# Reading a nanobody interface with YjbR

The target is the YjbR protein from Paracoccus. Its site spans strands, loops and a little helix, mixing aromatic and aliphatic side chains with many arginines and lysines.

Target sequence: MSDVSPAAGALDGARAAWDCLQSVALPAGWRRDLTENGFIQHDLRFYHGDDWMFSAVMNQGWVLWYSRRPAIRAGLVDPAAMLDAFPDARWKDKGEVKLRLSDESQAQAVWDWTMGR

Starting nanobody: QVQLQESGGGLVQPGGSLRLSCAASGFTFRDNDMYWVRQAPEKGLEWVSTINDGDGKTYYKDSVKGRFTVSRDNAKNTLYLQMNSLKPEDAAQYYCAALLDVNDNLGFYRGQGTQVTVSS

Predicted complex (target, then binder):
């Protein structure tokens, strides 16, 4: 069937985190698109209107939750607050923030923190 | 400008070894997970290995576990792939890659690749 790596070799927790983000309910005006990132990974992109706000990128041991500059500029994510709330969150080039999600609980937590506020 | 330059490919016999290198510039190497992928003729790209930033954990496609070793030298901005016990099915163009957000476009960036040929 599918042989696209790294989803094919992913740990159960990472798969559960992915499935969680694929199924969360979206607020009005938001959409979620699966985009193939070329050769190795699936990228689940979250848009508000035309703004590409987040990506969930599937990896072998974790899902990368990437908070992009549009989300930060809109005030949906304060990077300093995110780094404080999620100890594993890290700065990325250009002032963006990334967070590795290793299980369903972590995926739900970052979603609720971001969108349930 | 993001640059990834792979080297170290060549022709080897089955059971042989090669060490690939990838020189990186134009982004903060130590802050990025790094990937090896490969492509055989008329095939899609296939993930081979990952090495995390920070904790340095490594991950491998099942068919290369125990034969391939990924490593990185953050001081030299260089990614390596040691390939041992090479098989004909390992023959491919090998690329290093990173997930980067360049000019507000998040995507995987790779170099031109280096060819690995395995034949007796």
């Amino acid at each position: 069937m599918s042989d696209v790596s790294p989803a094919a070799g992913a740990l159960d927790g990472a798969r559960a985190a992915w499935d969680c983000l694929q199924s969360v309910a979206l607020p009005a005006g938001w959409r979620r698109d699966l985009t193939e990132n070329g050769f190795i990974q699936h990228d689940l992109r979250f848009y508000h209107g035309d703004d590409w706000m987040f990506s969930a990128v599937m990896n072998q041991g974790w899902v990368l939750w990437y908070s992009r500059r549009p989300a930060i500029r809109a005030g949906l994510v304060d990077p300093a607050a995110m780094l404080d709330a999620f100890p594993d969150a890290r700065w990325k080039d250009k002032g963006e923030v990334k967070l590795r999600l290793s299980d369903e609980s972590q995926a739900q937590a970052v979603w609720d923190w971001t969108m349930g506020r | 400008q993001v640059q990834l330059q792979e080297s170290g490919g060549g022709l080897v016999q089955p059971g042989g070894s090669l060490r690939l290198s990838c020189a990186a510039s134009g982004f903060t190497f130590r802050d990025n997970d790094m990937y090896w992928v490969r492509q055989a003729p008329e095939k899609g790209l296939e993930w081979v290995s990952t090495i995390n930033d920070g904790d340095g954990k490594t991950y491998y496609k099942d068919s290369v576990k125990g034969r391939f070793t990924v490593s990185r030298d953050n001081a030299k901005n260089t990614l390596y792939l040691q390939m041992n016990s090479l098989k004909p099915e390992d023959a491919a163009q090998y690329y290093c890659a990173a997930l980067l957000d360049v000019n507000d476009n998040l995507g995987f960036y790779r170099g031109q690749g280096t060819q690995v040929t395995v034949s007796s």

The structures and binding outcomes here are all computed, with no measurements behind them. Residues are numbered sequentially along each chain, not by an antibody scheme. Each step makes one change to the running best binder and is judged against it.

## CDR2 beside the target's Trp62

Q: Is changing asparagine 52 to alanine worth pursuing for binding?

A: No, it is predicted to bind far worse. In the binder's CDR2, Asn52 rests against the target's Trp62 and Arg100. With alanine, no reliable bound arrangement emerges, so lost packing is only a possible explanation.

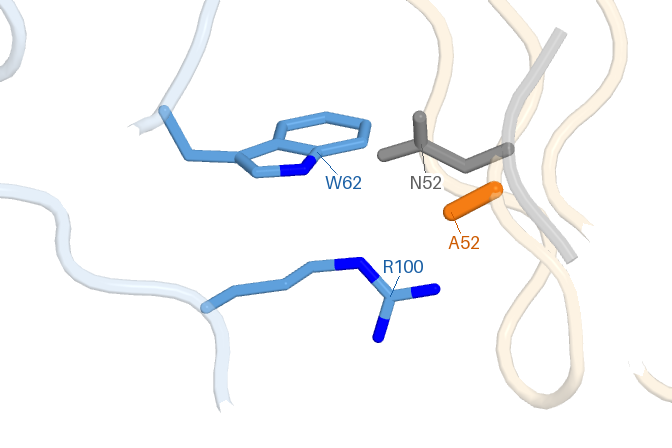
Asparagine 52 to alanine, with the old side chain gray, the new one orange, and target Trp62 and Arg100 blue. Only one of the repeated predictions is pictured each time, with dashes for its possible hydrogen bonds; a bond that most other predictions lack is treated as absent in the text.

Q: Could you tell me whether asparagine 52 to methionine improves affinity?

A: No, predicted affinity drops. Methionine still lies against target Trp62 and Arg100, but the neighbouring binder Asp53 loses its backbone hydrogen bond to Arg100. A new salt bridge from binder Asp104 to target Arg68 apparently does not compensate.

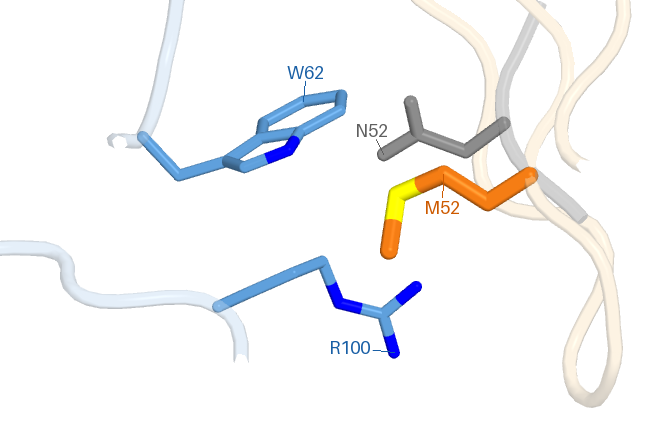
Asparagine 52 to methionine, with target Trp62 and Arg100.

## CDR3 around the target's Phe39

Q: With phenylalanine 108 changed to histidine, would the binder gain or lose grip?

A: Its modelled grip tightens, and this becomes the running best. Phe108 contacts target Phe39 and Ile40. Histidine keeps that packing while also touching and hydrogen bonding to target Gln41. A ring with polar nitrogens plausibly suits this partly polar loop.

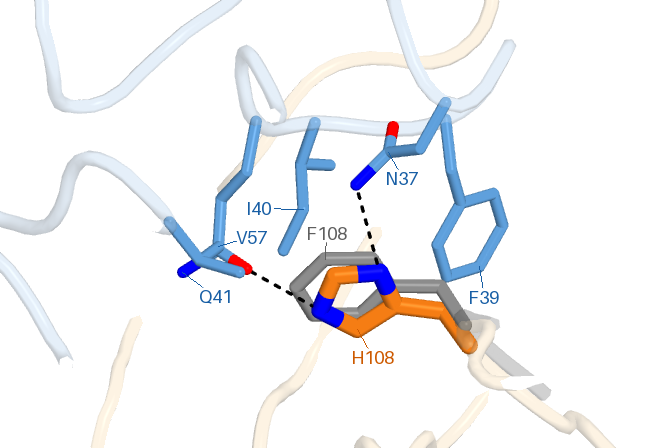
Phenylalanine 108 to histidine, with target Phe39, Ile40 and Gln41.

Q: Is binding better after alanine 97 to leucine, or not?

A: It is predicted to be worse. Both side chains meet target Phe39 from the base of CDR3, so the contacts do not explain the drop. Leucine may crowd a spot that alanine already fills.

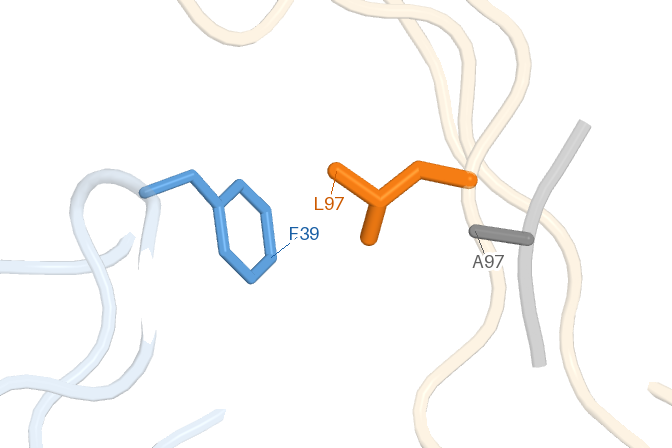
Alanine 97 to leucine, with target Phe39.

## CDR2 and CDR3 across the strands and loops

Q: How would you characterise the outcome of asparagine 52 to tryptophan?

A: Predicted binding is greatly impaired. Asparagine sits against target Trp62 and Arg100, whereas the tryptophan variant cannot be placed with confidence. Its double ring may be too bulky here.

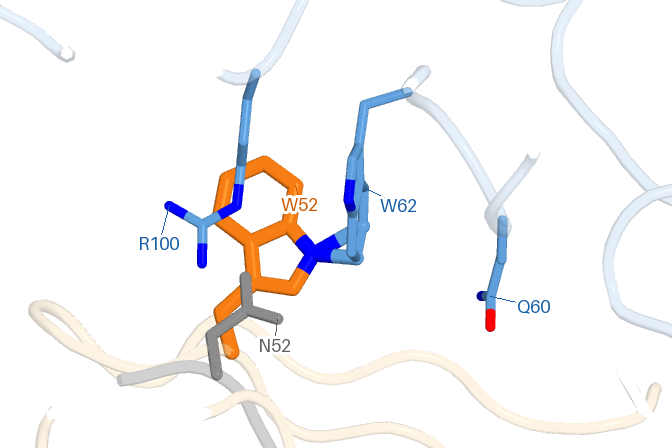
Asparagine 52 to tryptophan, with target Gln60, Trp62 and Arg100.

Q: How would binding shift with tyrosine 59 changed to asparagine?

A: It is expected to weaken. In the binder's CDR2, Tyr59 leans on target Gln60 and Trp62. The shorter asparagine hardly reaches either, suggesting that the ring supplies useful contact surface.

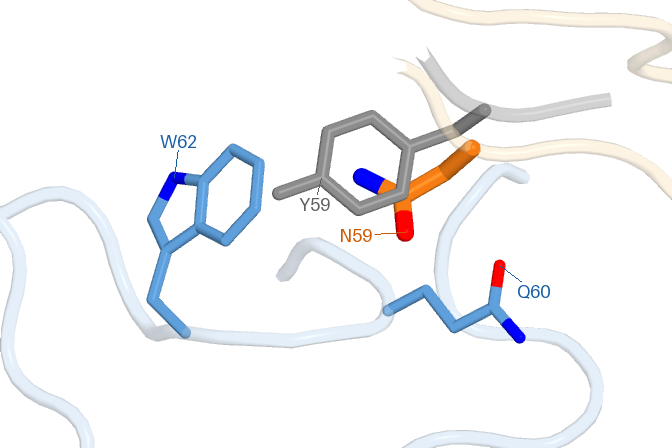
Tyrosine 59 to asparagine, with target Gln60 and Trp62.

Q: Is aspartate 101 to tyrosine worth pursuing?

A: No, computed binding is far worse. Asp101 in CDR3 touches target Tyr66, forms a salt bridge with Arg68 and makes a backbone hydrogen bond to Arg69, though it lies near the negative Glu96. Tyrosine contacts Arg68 and Glu96, but offers Arg68 a hydrogen bond in place of the charge pair, probably a poor trade. Binder Asp53 also loses its salt bridge to target Arg90.

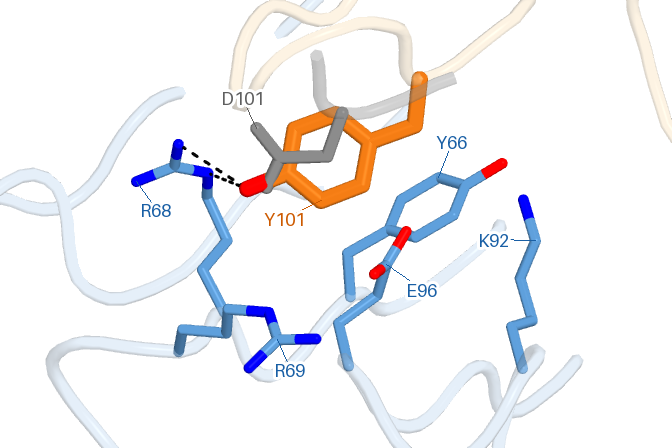
Aspartate 101 to tyrosine, with target Tyr66, Arg68, Arg69 and Glu96.

Q: With leucine 99 changed to valine, would the binder gain or lose grip?

A: Its predicted grip loosens sharply. Leu99 in CDR3 reaches target Val57, while the shorter valine meets Ile40 instead. Polar links from binder Asn32, Asp53 and Asp101 also disappear, so leucine's reach may help seat the wider interface.

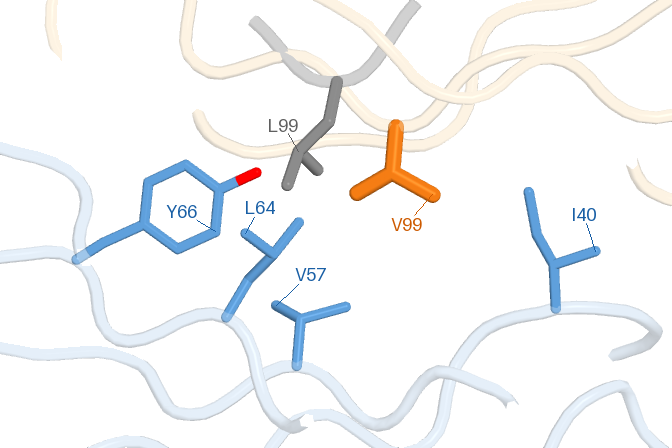
Leucine 99 to valine, with target Ile40 and Val57.

Q: Is binding better after tyrosine 59 to leucine, or not?

A: It is modelled as worse. Leucine keeps contact with target Trp62 but exchanges Gln60 for Gly61, and binder Leu99 replaces Asp101 against target Tyr66. A branched hydrophobic side chain seems an incomplete substitute for tyrosine's flat ring.

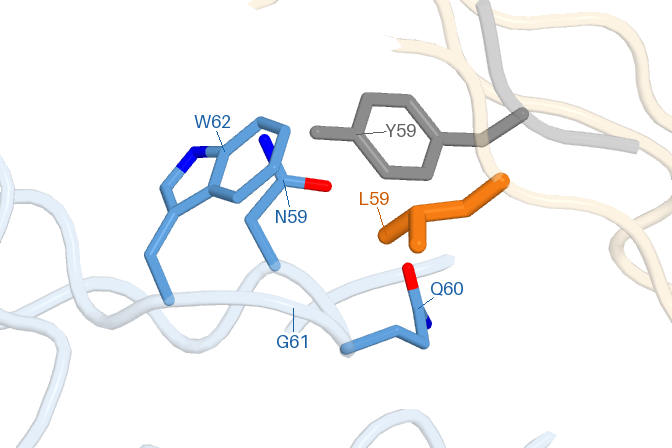
Tyrosine 59 to leucine, with target Gln60, Gly61 and Trp62.

Q: How would you characterise the outcome of leucine 106 to tryptophan?

A: Computed binding is severely impaired. Leu106 in CDR3 nestles against the target's Trp52 and Tyr66. Tryptophan yields no dependable complex, perhaps because these aromatic neighbours leave too little room for it.

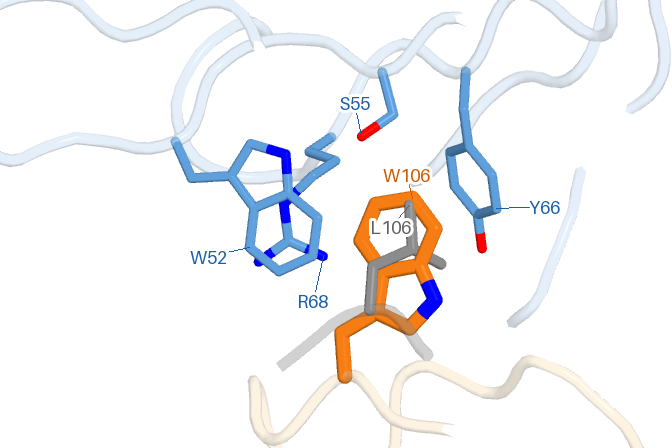
Leucine 106 to tryptophan, with target Trp52 and Tyr66.

Q: How would binding shift if the binder's asparagine 52 changed to tyrosine?

A: It is predicted to weaken greatly. Tyrosine retains the contacts with target Trp62 and Arg100, yet binder Asp101 loses its links to target Tyr66 and Arg69. Accommodating the ring may shift the binder enough to disturb CDR3.

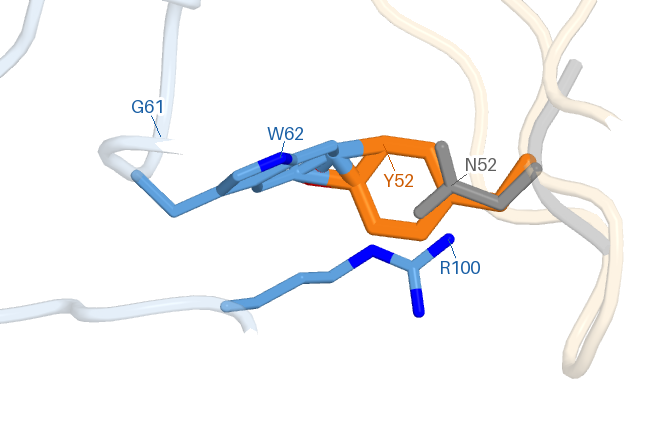
Asparagine 52 to tyrosine, with target Gly61, Trp62 and Arg100.

Q: Is leucine 99 to asparagine worth pursuing?

A: No, it is expected to bind far worse. Like valine, asparagine touches target Ile40 instead of Val57, and binder Asp101 loses its hold on target Tyr66 and Arg69. Since polar and hydrophobic replacements both fare badly, leucine's particular fit probably matters.

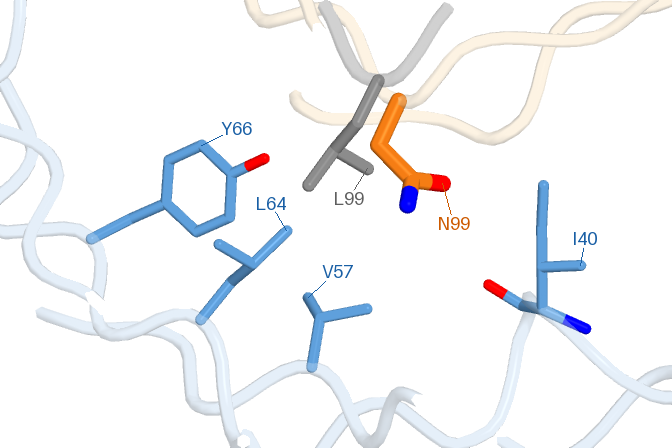
Leucine 99 to asparagine, with target Ile40, Val57 and Tyr66.

Q: Could you tell me whether aspartate 101 to asparagine improves affinity?

A: No, predicted affinity falls steeply. The neutral amide replaces the like-charge approach to target Glu96 with a hydrogen bond, but gives up the Arg68 salt bridge and the Tyr66 and Arg69 contacts. Binder Thr28 and Asn32 lose hydrogen bonds too. Together with the tyrosine result, this suggests that the negative charge is worth keeping despite Glu96.

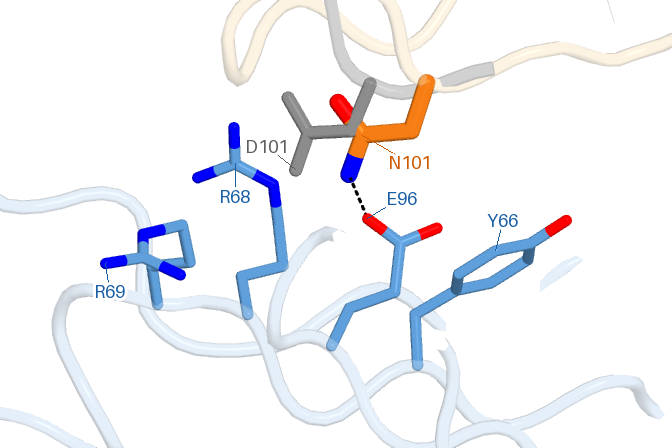
Aspartate 101 to asparagine, with target Tyr66, Arg68, Arg69 and Glu96.

## The CDRs near the target's Arg90 and Val57

Q: With arginine 30 changed to glycine, would the binder gain or lose grip?

A: Its computed grip tightens, and Gly30 joins His108 in the running best. Arg30 in CDR1 has no consistent target contact, and glycine only grazes target Arg90, so contacts explain little. Removing a positive charge near a basic patch may help, as may glycine's freer backbone.

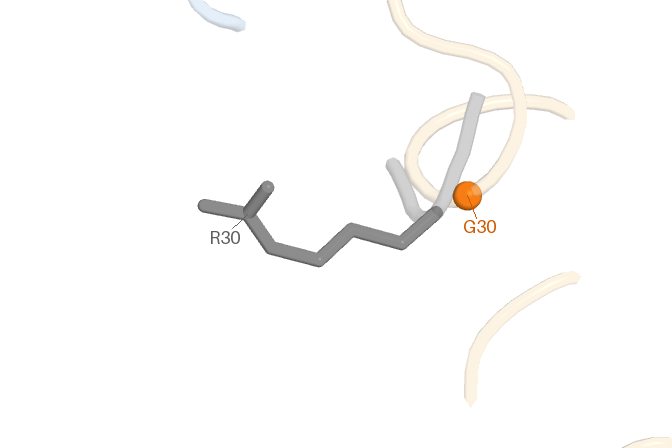
Arginine 30 to glycine, with no target residue near enough to draw.

Q: With Gly30 in place, is binding better after leucine 99 to valine, or not?

A: It is again predicted to be far worse. Contact moves from target Val57 to Ile40, and binder Asn32 once more loses its hydrogen bond to target Lys92. The preference for leucine holds in both backgrounds.

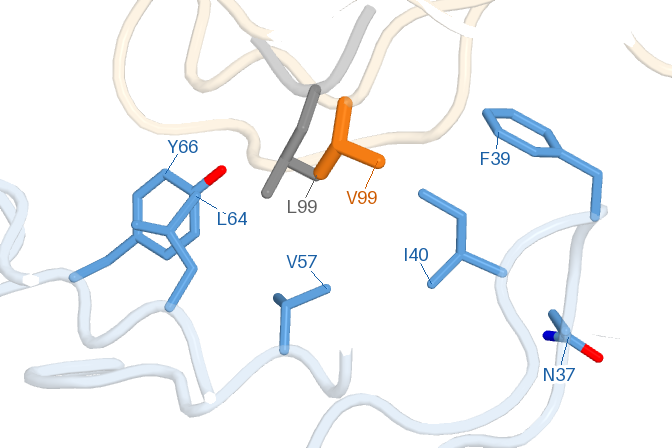
Leucine 99 to valine, with target Phe39, Ile40 and Val57.

Q: How would you characterise the outcome of aspartate 53 to tyrosine?

A: Predicted binding is impaired. Asp53 in CDR2 forms salt bridges with target Arg90, Lys98 and Arg100. Tyrosine gives these up, although it keeps the backbone hydrogen bond to Arg100 and lies against that residue and Trp62. New hydrogen bonds from binder Asn32 and Asp33 may soften the loss, but this basic cluster appears to prefer an acid.

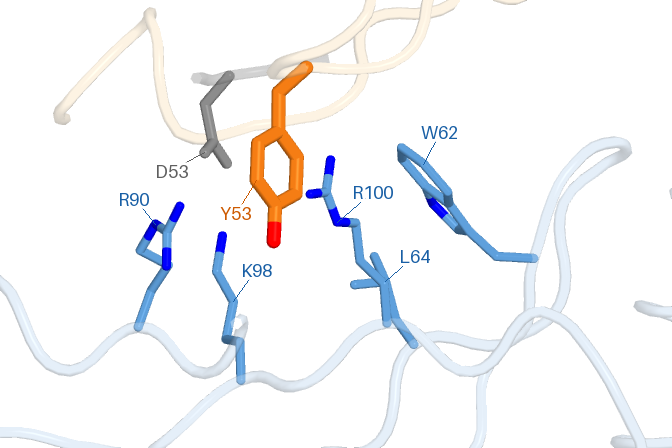
Aspartate 53 to tyrosine, with target Trp62, Arg90, Lys98 and Arg100.

## The whole interface

The best design overall carries phenylalanine 108 to histidine and arginine 30 to glycine. It is predicted to bind far better than the start, with moderate confidence in its modelled interface.

Final sequence: QVQLQESGGGLVQPGGSLRLSCAASGFTFGDNDMYWVRQAPEKGLEWVSTINDGDGKTYYKDSVKGRFTVSRDNAKNTLYLQMNSLKPEDAAQYYCAALLDVNDNLGHYRGQGTQVTVSS

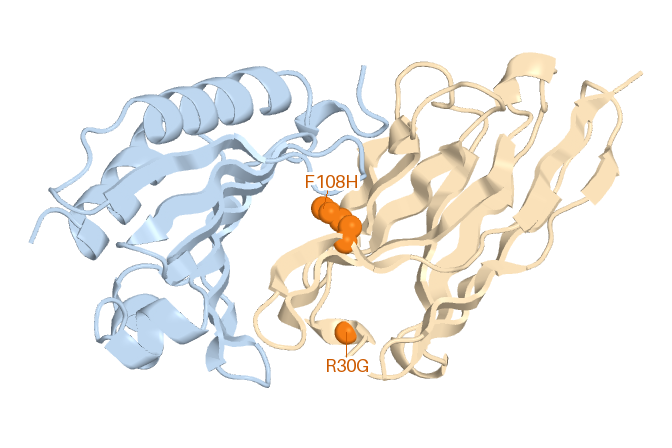
The final complex, with the target pale blue, the binder pale orange and the changed side chains as orange spheres.

The predictions favor acidic binder residues facing the target's positive charges: Asp53 against Arg90, Lys98 and Arg100, and Asp101 against Arg68. Near the first cluster, they prefer glycine to arginine at binder position 30.

For packing, they favor binder Leu99 on target Val57, Leu106 on target Trp52 and Tyr66, and the Tyr59 ring on target Gln60 and Trp62. Binder position 52 does best with the modestly sized, polar asparagine. Around target Phe39, they prefer a small Ala97 and a hydrogen-bonding His108 ring.

They argue against neutralising the binder's Asp53 or Asp101, shrinking positions 52, 59 or 99, making 99 polar, and adding bulk at 52, 97 or 106.